Which residue on this surface would you notice first? Perhaps an aspartate on a helix, a negative charge that two separate loops of one antibody chain reach for at once. It belongs to a DUF3601 domain-containing protein from an unclassified Mesorhizobium, and the sequence shown may be one domain of a longer protein.

Target: MRIRNSGLKKVYDVYAIAVHTREDWVFKDRVIFYIAEEGQVGLSVEKLSEVEIIDNEIGQDFRFQFMRDGSGFMILSGHFTDTDHLARLMDLDHQTLIAFEAARAMHASRKKR

The binder is an antibody Fv, a heavy-chain and a light-chain variable domain. Residues are numbered sequentially along each chain, not by an antibody scheme.

Starting design: VH: EVQLVESGGGLVQPGGSLRLSCAASGFEVMFFGMSWVRQAPGKGLEWVSVIATSGDTYYADSVKGRFTISRHNSKNTLYLQMNSLRAEDTAVYYCARGRYPYEVWGQGTTVTVSS VL: DIVMTQSPSFLSASVGDRVTITCRASQGISDYLAWYQQKPGKAPKLLIYAASRLLSGVPSRFSGSGSGTEFTLTISSLQPEDFATYYCQQYYSSPPVTFGQGTKLEIK

The aspartate is target D91. In the starting model, heavy-chain G33 and T53 both hydrogen-bond to it. Around it lie a greasy loop patch (target W25 and F27), strand residues I32, S44, V45 and K47, and a helix carrying M90, H94, L97, I98 and E101. Heavy-chain F31, F32 and M30 cover the first part; light-chain D31, Y32, Y49, R53 and Y91 cover the far end of the helix. Structures and binding outcomes alike are computed, judged by how a model rates the interface, and nothing here is measured. Each mutant is compared with the working design, the best so far.

## Heavy-chain R97→N

Suppose someone swapped in N at heavy-chain R97, in CDR-H3. Would that be an upgrade for binding? No, the prediction is more of a wash, and the working design stays as it is. R97 hydrogen-bonds to target Q40; the shorter N97 makes no steady contact with the target. Heavy-chain E103 now leans on Q40 instead, which may be why so little changes.

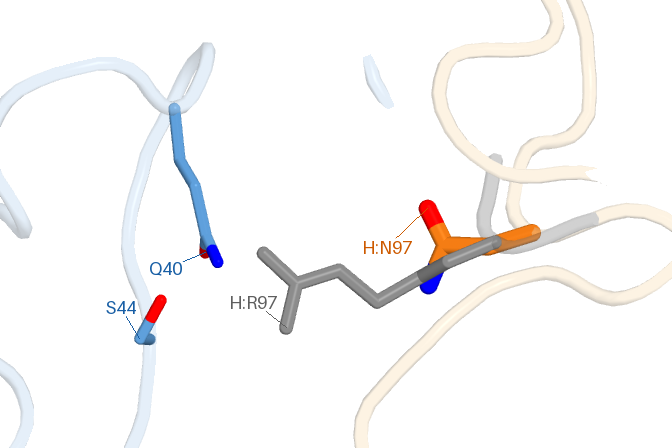
Heavy-chain R97→N near target Q40 and S44, with the old side chain in gray, the new one in orange and target residues in blue. In every panel, a dashed line is a polar contact in that particular model; the text follows the consensus of the predictions, so the two can differ.

## Heavy-chain G33→S

Predict the outcome of G33→S, in heavy-chain CDR-H1, on complex formation with the target. Complex formation is predicted to be disfavoured, so G33 stays. The glycine's backbone hydrogen-bonds to target D91, and S33 still makes a hydrogen bond there. What goes missing is around it: heavy-chain E28 loses its packing against K47, F31 against F27, and F32 against S44. Perhaps even a small side chain, where there was none, disturbs its neighbours.

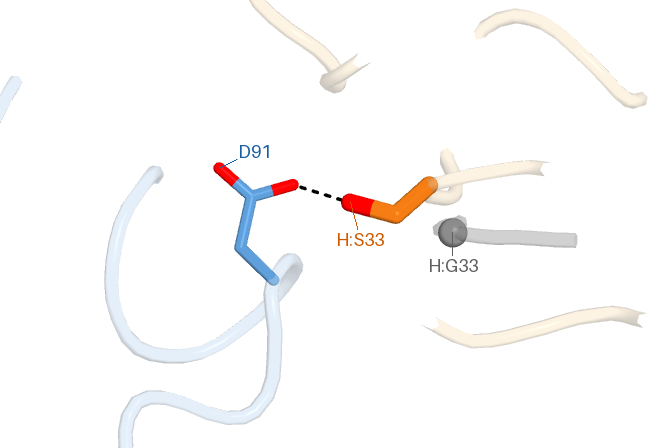
Heavy-chain G33→S beside target D91.

## Light-chain D31→Y

Give a verdict on D31→Y in light-chain CDR-L1: tighter, looser, or same binding? Much looser, by prediction, and the substitution is dropped. D31 hydrogen-bonds to target H94. The model cannot place Y31 with any assurance, so no new contact can be read from it. A likely reason is that a bulky aromatic ring doesn't fit where a small acid did.

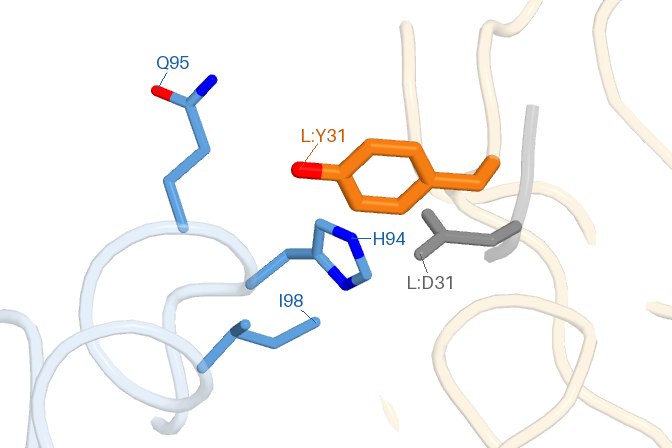
Light-chain D31→Y near target H94, Q95 and I98.

## Heavy-chain T53→Y

Is the T53→Y variant, changed in heavy-chain CDR-H2, going to bind the target worse? No, better, the model predicts, and Y53 joins the working design. T53 touches M90 and D91 and hydrogen-bonds to D91 through both side chain and backbone. Y53 keeps the backbone bond, gives up the side-chain one, and gains a hydrogen bond to Y34 plus packing on A87 and M90. The larger aromatic side chain probably repays the loss by covering more of the target, even though G33's bond to D91 also disappears.

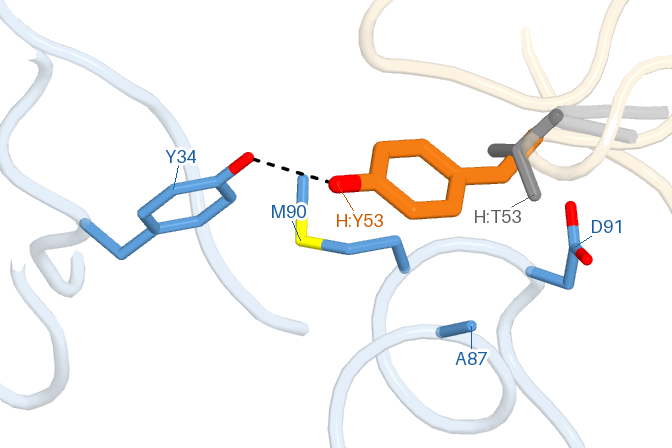
Heavy-chain T53→Y among target Y34, A87, M90 and D91.

## Heavy-chain E103→F

Evaluate how E103→F, in heavy-chain CDR-H3, affects this binder compared with the working design. It probably outperforms the reference, and F103 is carried forward. The side chain of E103 hydrogen-bonds to the backbone of target V41. F103 gives that up and packs against V41 and L92, while heavy-chain R97 loses its bond to Q40. Trading a charge for a greasy ring plausibly suits two greasy neighbours.

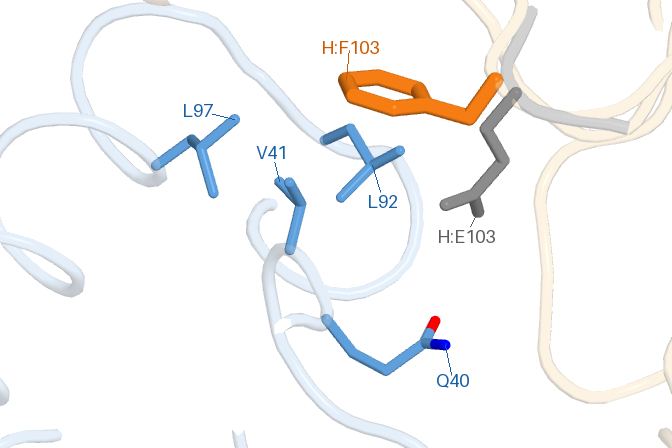
Heavy-chain E103→F near target Q40, V41, L92 and L97.

## Heavy-chain M30→E

Suppose someone swapped in E at heavy-chain M30, in CDR-H1. Would that be an upgrade for binding? No, a large downgrade is predicted, and M30 stays. The methionine nestles against target W25 and F27; E30 only grazes them. Heavy-chain N73 picks up some contact with F27, apparently not enough. A charged side chain is likely a poor partner for two aromatic ones.

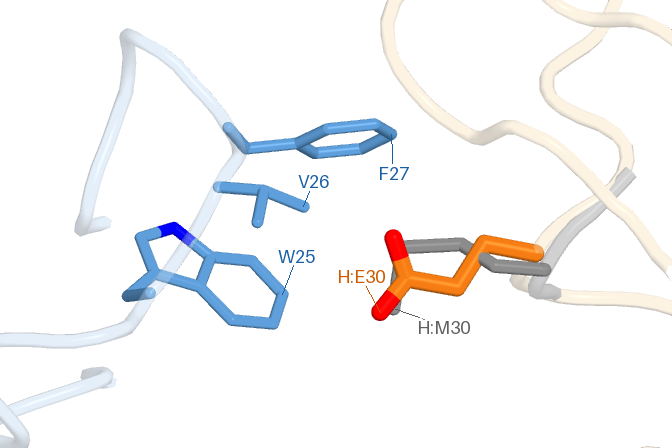
Heavy-chain M30→E near target W25, V26 and F27.

## Light-chain R53→Y

Predict the outcome of R53→Y, in light-chain CDR-L2, on complex formation with the target. Complex formation is predicted to be disfavoured, and R53 is kept. Both side chains pack on target I98, and light-chain A50 even joins them there. So what is lost? Probably the positive charge: R53 forms a salt bridge with target E101 in the starting model, though not clearly in this working one, and tyrosine cannot form it at all.

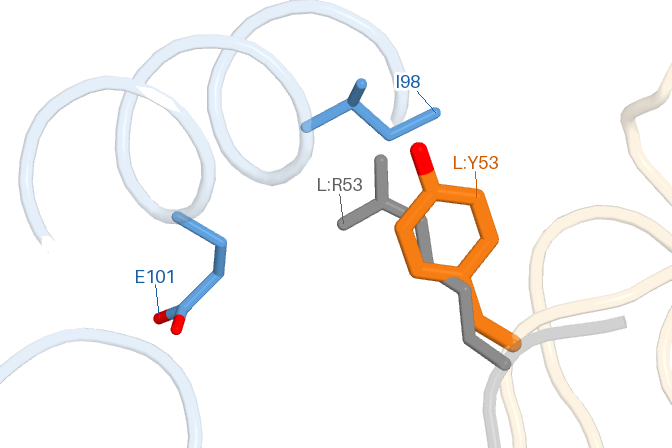
Light-chain R53→Y near target I98 and E101.

## Heavy-chain F32→L

Give a verdict on F32→L in heavy-chain CDR-H1: tighter, looser, or same binding? Much looser, the model expects, so F32 remains. The phenylalanine packs against target M90, while L32 merely brushes M90 and D91. Leucine is greasy too, so greasiness alone seems insufficient; the size or the aromatic ring probably matters.

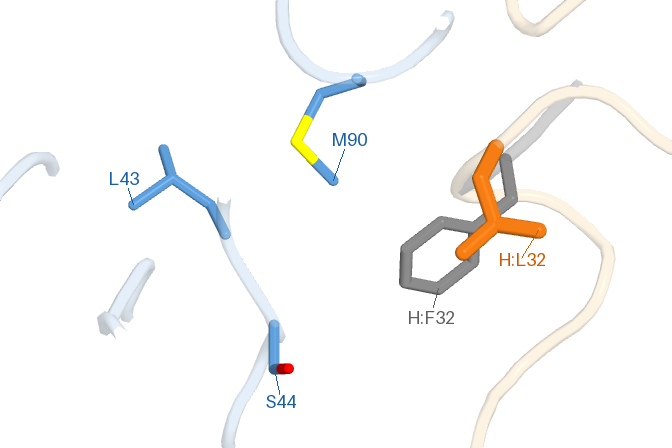
Heavy-chain F32→L near target L43, S44 and M90.

## Heavy-chain F103→W with light-chain Y49→T/A50→L/Y91→F

Is the variant carrying all four substitutions going to bind the target worse? Yes, far worse by prediction, and none is kept. F103 had been on V41 and L92, Y49 on V41 and L97, and Y91 both packing on and hydrogen-bonding to H94; A50 had little contact. None of the four replacements holds a steady contact, and the whole binder shifts on the target. Heavy-chain F32 also leaves M90. With everything moving together, no single substitution can be blamed.

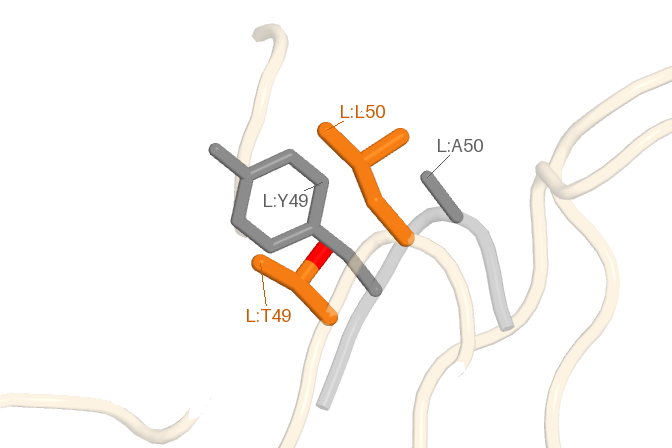
Light-chain Y49→T and A50→L, with the old binder laid onto the new pose; no target residue is close enough to be drawn.

## Heavy-chain F32→Y/A52→K/F103→E with light-chain L55→E

Evaluate how this foursome affects the binder compared with the working design. It probably underperforms the reference, and all four are set aside. Y32 swaps M90 for S44 and V45, K52 gains contact with D91, and neither E103 nor E55 makes steady contact. The pose shifts again, and heavy-chain R99 lets go of D91. Returning position 103 to glutamate may contribute, since phenylalanine did better there on its own, but the group does not separate the effects.

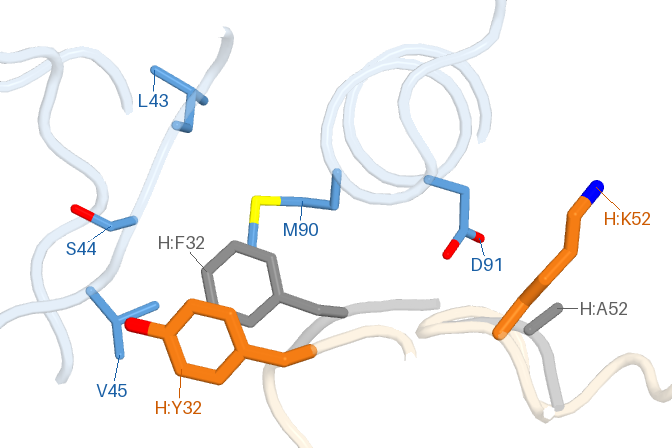
Heavy-chain F32→Y and A52→K near target L43, S44, V45, M90 and D91.

## Heavy-chain M30→E/F31→Y/S54→T/P101→F

Suppose someone swapped in all four together, M30→E included. Would that be an upgrade for binding? Yes, an upgrade is predicted, and all four enter the working design. E30 again only skims W25 and F27. Y31 gives up those two residues but keeps I32 and V45 and adds a hydrogen bond to H20. T54 lightly touches A87 and D91, where S54 had no steady contact, and F101 packs against L92 and L97, where P101 had none. Since M30→E alone fared badly, its partners probably compensate, but which of them does so is unresolved.

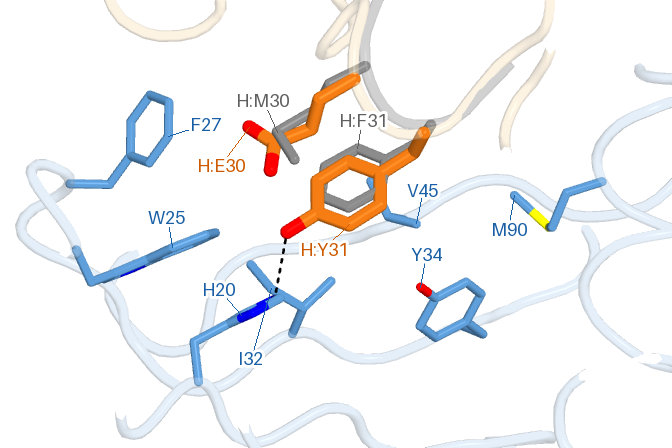
Heavy-chain F31→Y and M30→E among target H20, W25, F27, I32, Y34, V45 and M90.

## Light-chain Y32→Q

Predict the outcome of Y32→Q, in light-chain CDR-L1, on complex formation with the target. It is predicted to leave complex formation unaffected, and Y32 stays. Both side chains rest against target H94, though light-chain Y91 loses its hydrogen bond to that histidine. Glutamine's contact is perhaps substitute enough.

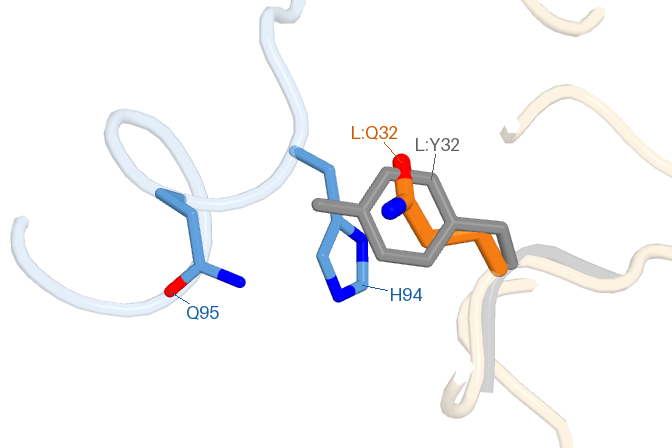
Light-chain Y32→Q near target H94 and Q95.

## Heavy-chain Y31→F/Y53→T/F103→Y with light-chain R53→T

Give a verdict on this set: tighter, looser, or same binding? Looser, the model predicts, and the working design is unchanged. F31 loses the hydrogen bond to H20 but keeps its packing on I32 and V45. Heavy-chain T53 recovers its bonds to D91 yet gives up Y34. Y103 gains packing on Q40 and V41. Light-chain T53 loses both I98 and the salt bridge with E101. Two of these changes echo earlier findings, since tyrosine beat threonine at heavy-chain 53 and removing the arginine at light-chain 53 hurt, but their shares here cannot be divided.

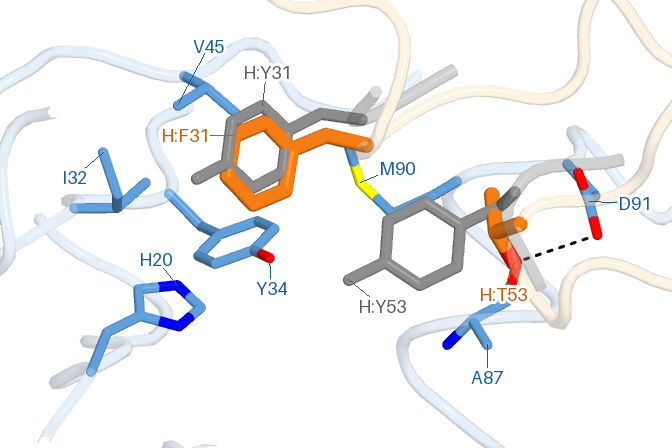
Heavy-chain Y31→F and Y53→T among target H20, I32, Y34, V45, A87, M90 and D91.

## Heavy-chain F32→Y/A52→V/Y100→K with light-chain Y49→V

Is this four-substitution variant going to bind the target worse? Yes, far worse by prediction, and nothing is carried over. Before the change, F32 sits on S44 and M90, Y100 on D91, L92 and D93, and Y49 on V41, L97 and E101, with a hydrogen bond to E101. Afterwards the model cannot settle any of the four new side chains. Removing three aromatic contacts at once, or altering them, may be too much, but the culprit stays unidentified.

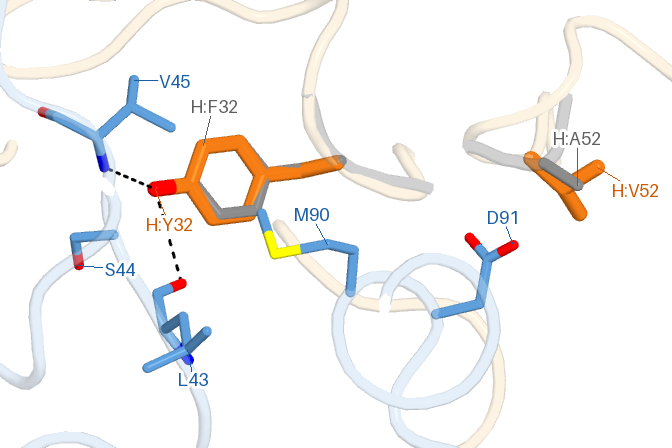
Heavy-chain F32→Y and A52→V near target L43, S44, V45, M90 and D91.

## Light-chain D31→E

Evaluate how D31→E, in light-chain CDR-L1, affects this binder compared with the working design. It probably matches the reference, and D31 is retained. The aspartate's hydrogen bond to target H94 fades to a glancing touch, and light-chain Y91 loses its own bond there. Keeping the negative charge near the histidine may be what preserves the balance.

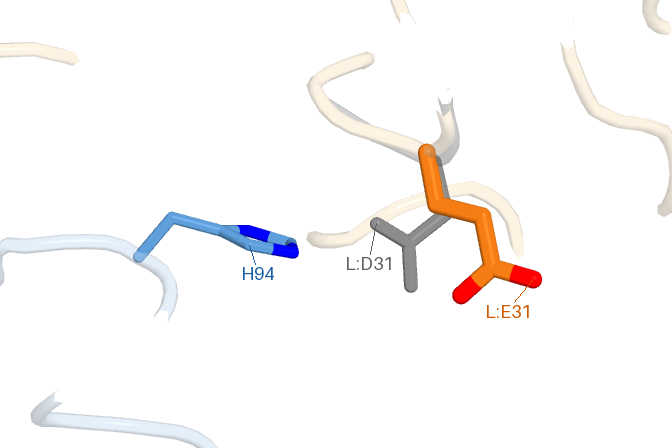
Light-chain D31→E beside target H94.

## What this target wants

The overall best is the working design that took in heavy-chain M30→E/F31→Y/S54→T/P101→F on top of T53→Y and E103→F. It is predicted to be far better than the start.

Final design: VH: EVQLVESGGGLVQPGGSLRLSCAASGFEVEYFGMSWVRQAPGKGLEWVSVIAYTGDTYYADSVKGRFTISRHNSKNTLYLQMNSLRAEDTAVYYCARGRYFYFVWGQGTTVTVSS VL: DIVMTQSPSFLSASVGDRVTITCRASQGISDYLAWYQQKPGKAPKLLIYAASRLLSGVPSRFSGSGSGTEFTLTISSLQPEDFATYYCQQYYSSPPVTFGQGTKLEIK

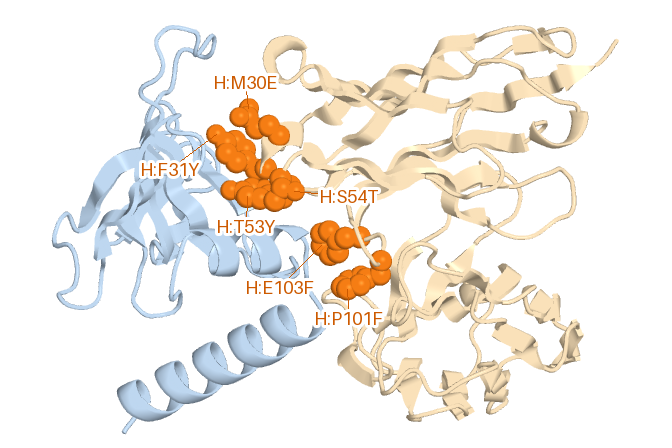
The whole final complex, target in pale blue and binder in pale orange, with side chains that differ from the start as orange spheres.

So what do the predictions favor? At heavy-chain 53, a tyrosine that reaches Y34, A87 and M90 while its backbone holds D91. At heavy-chain 32, a phenylalanine against M90: leucine alone is much worse, and tyrosine appears only in losing groups. At heavy-chain 103, phenylalanine over glutamate, though its contacts fade in the later models. At heavy-chain 33, the original glycine over serine.

At light-chain 53, keep arginine, which can pair with E101. At light-chain 31, keep a small acid near H94 and avoid tyrosine. Light-chain 32 and heavy-chain 97 are more forgiving, at least for the one replacement tried at each.

Other lessons are softer. Tyrosine at heavy-chain 31 and phenylalanine at 101 make attractive contacts but arrived in a group. Glutamate at heavy-chain 30 is costly alone and tolerated only in that company. Light-chain Y49 makes rich contacts, and both groups that replaced it fared far worse, yet it was never tested by itself.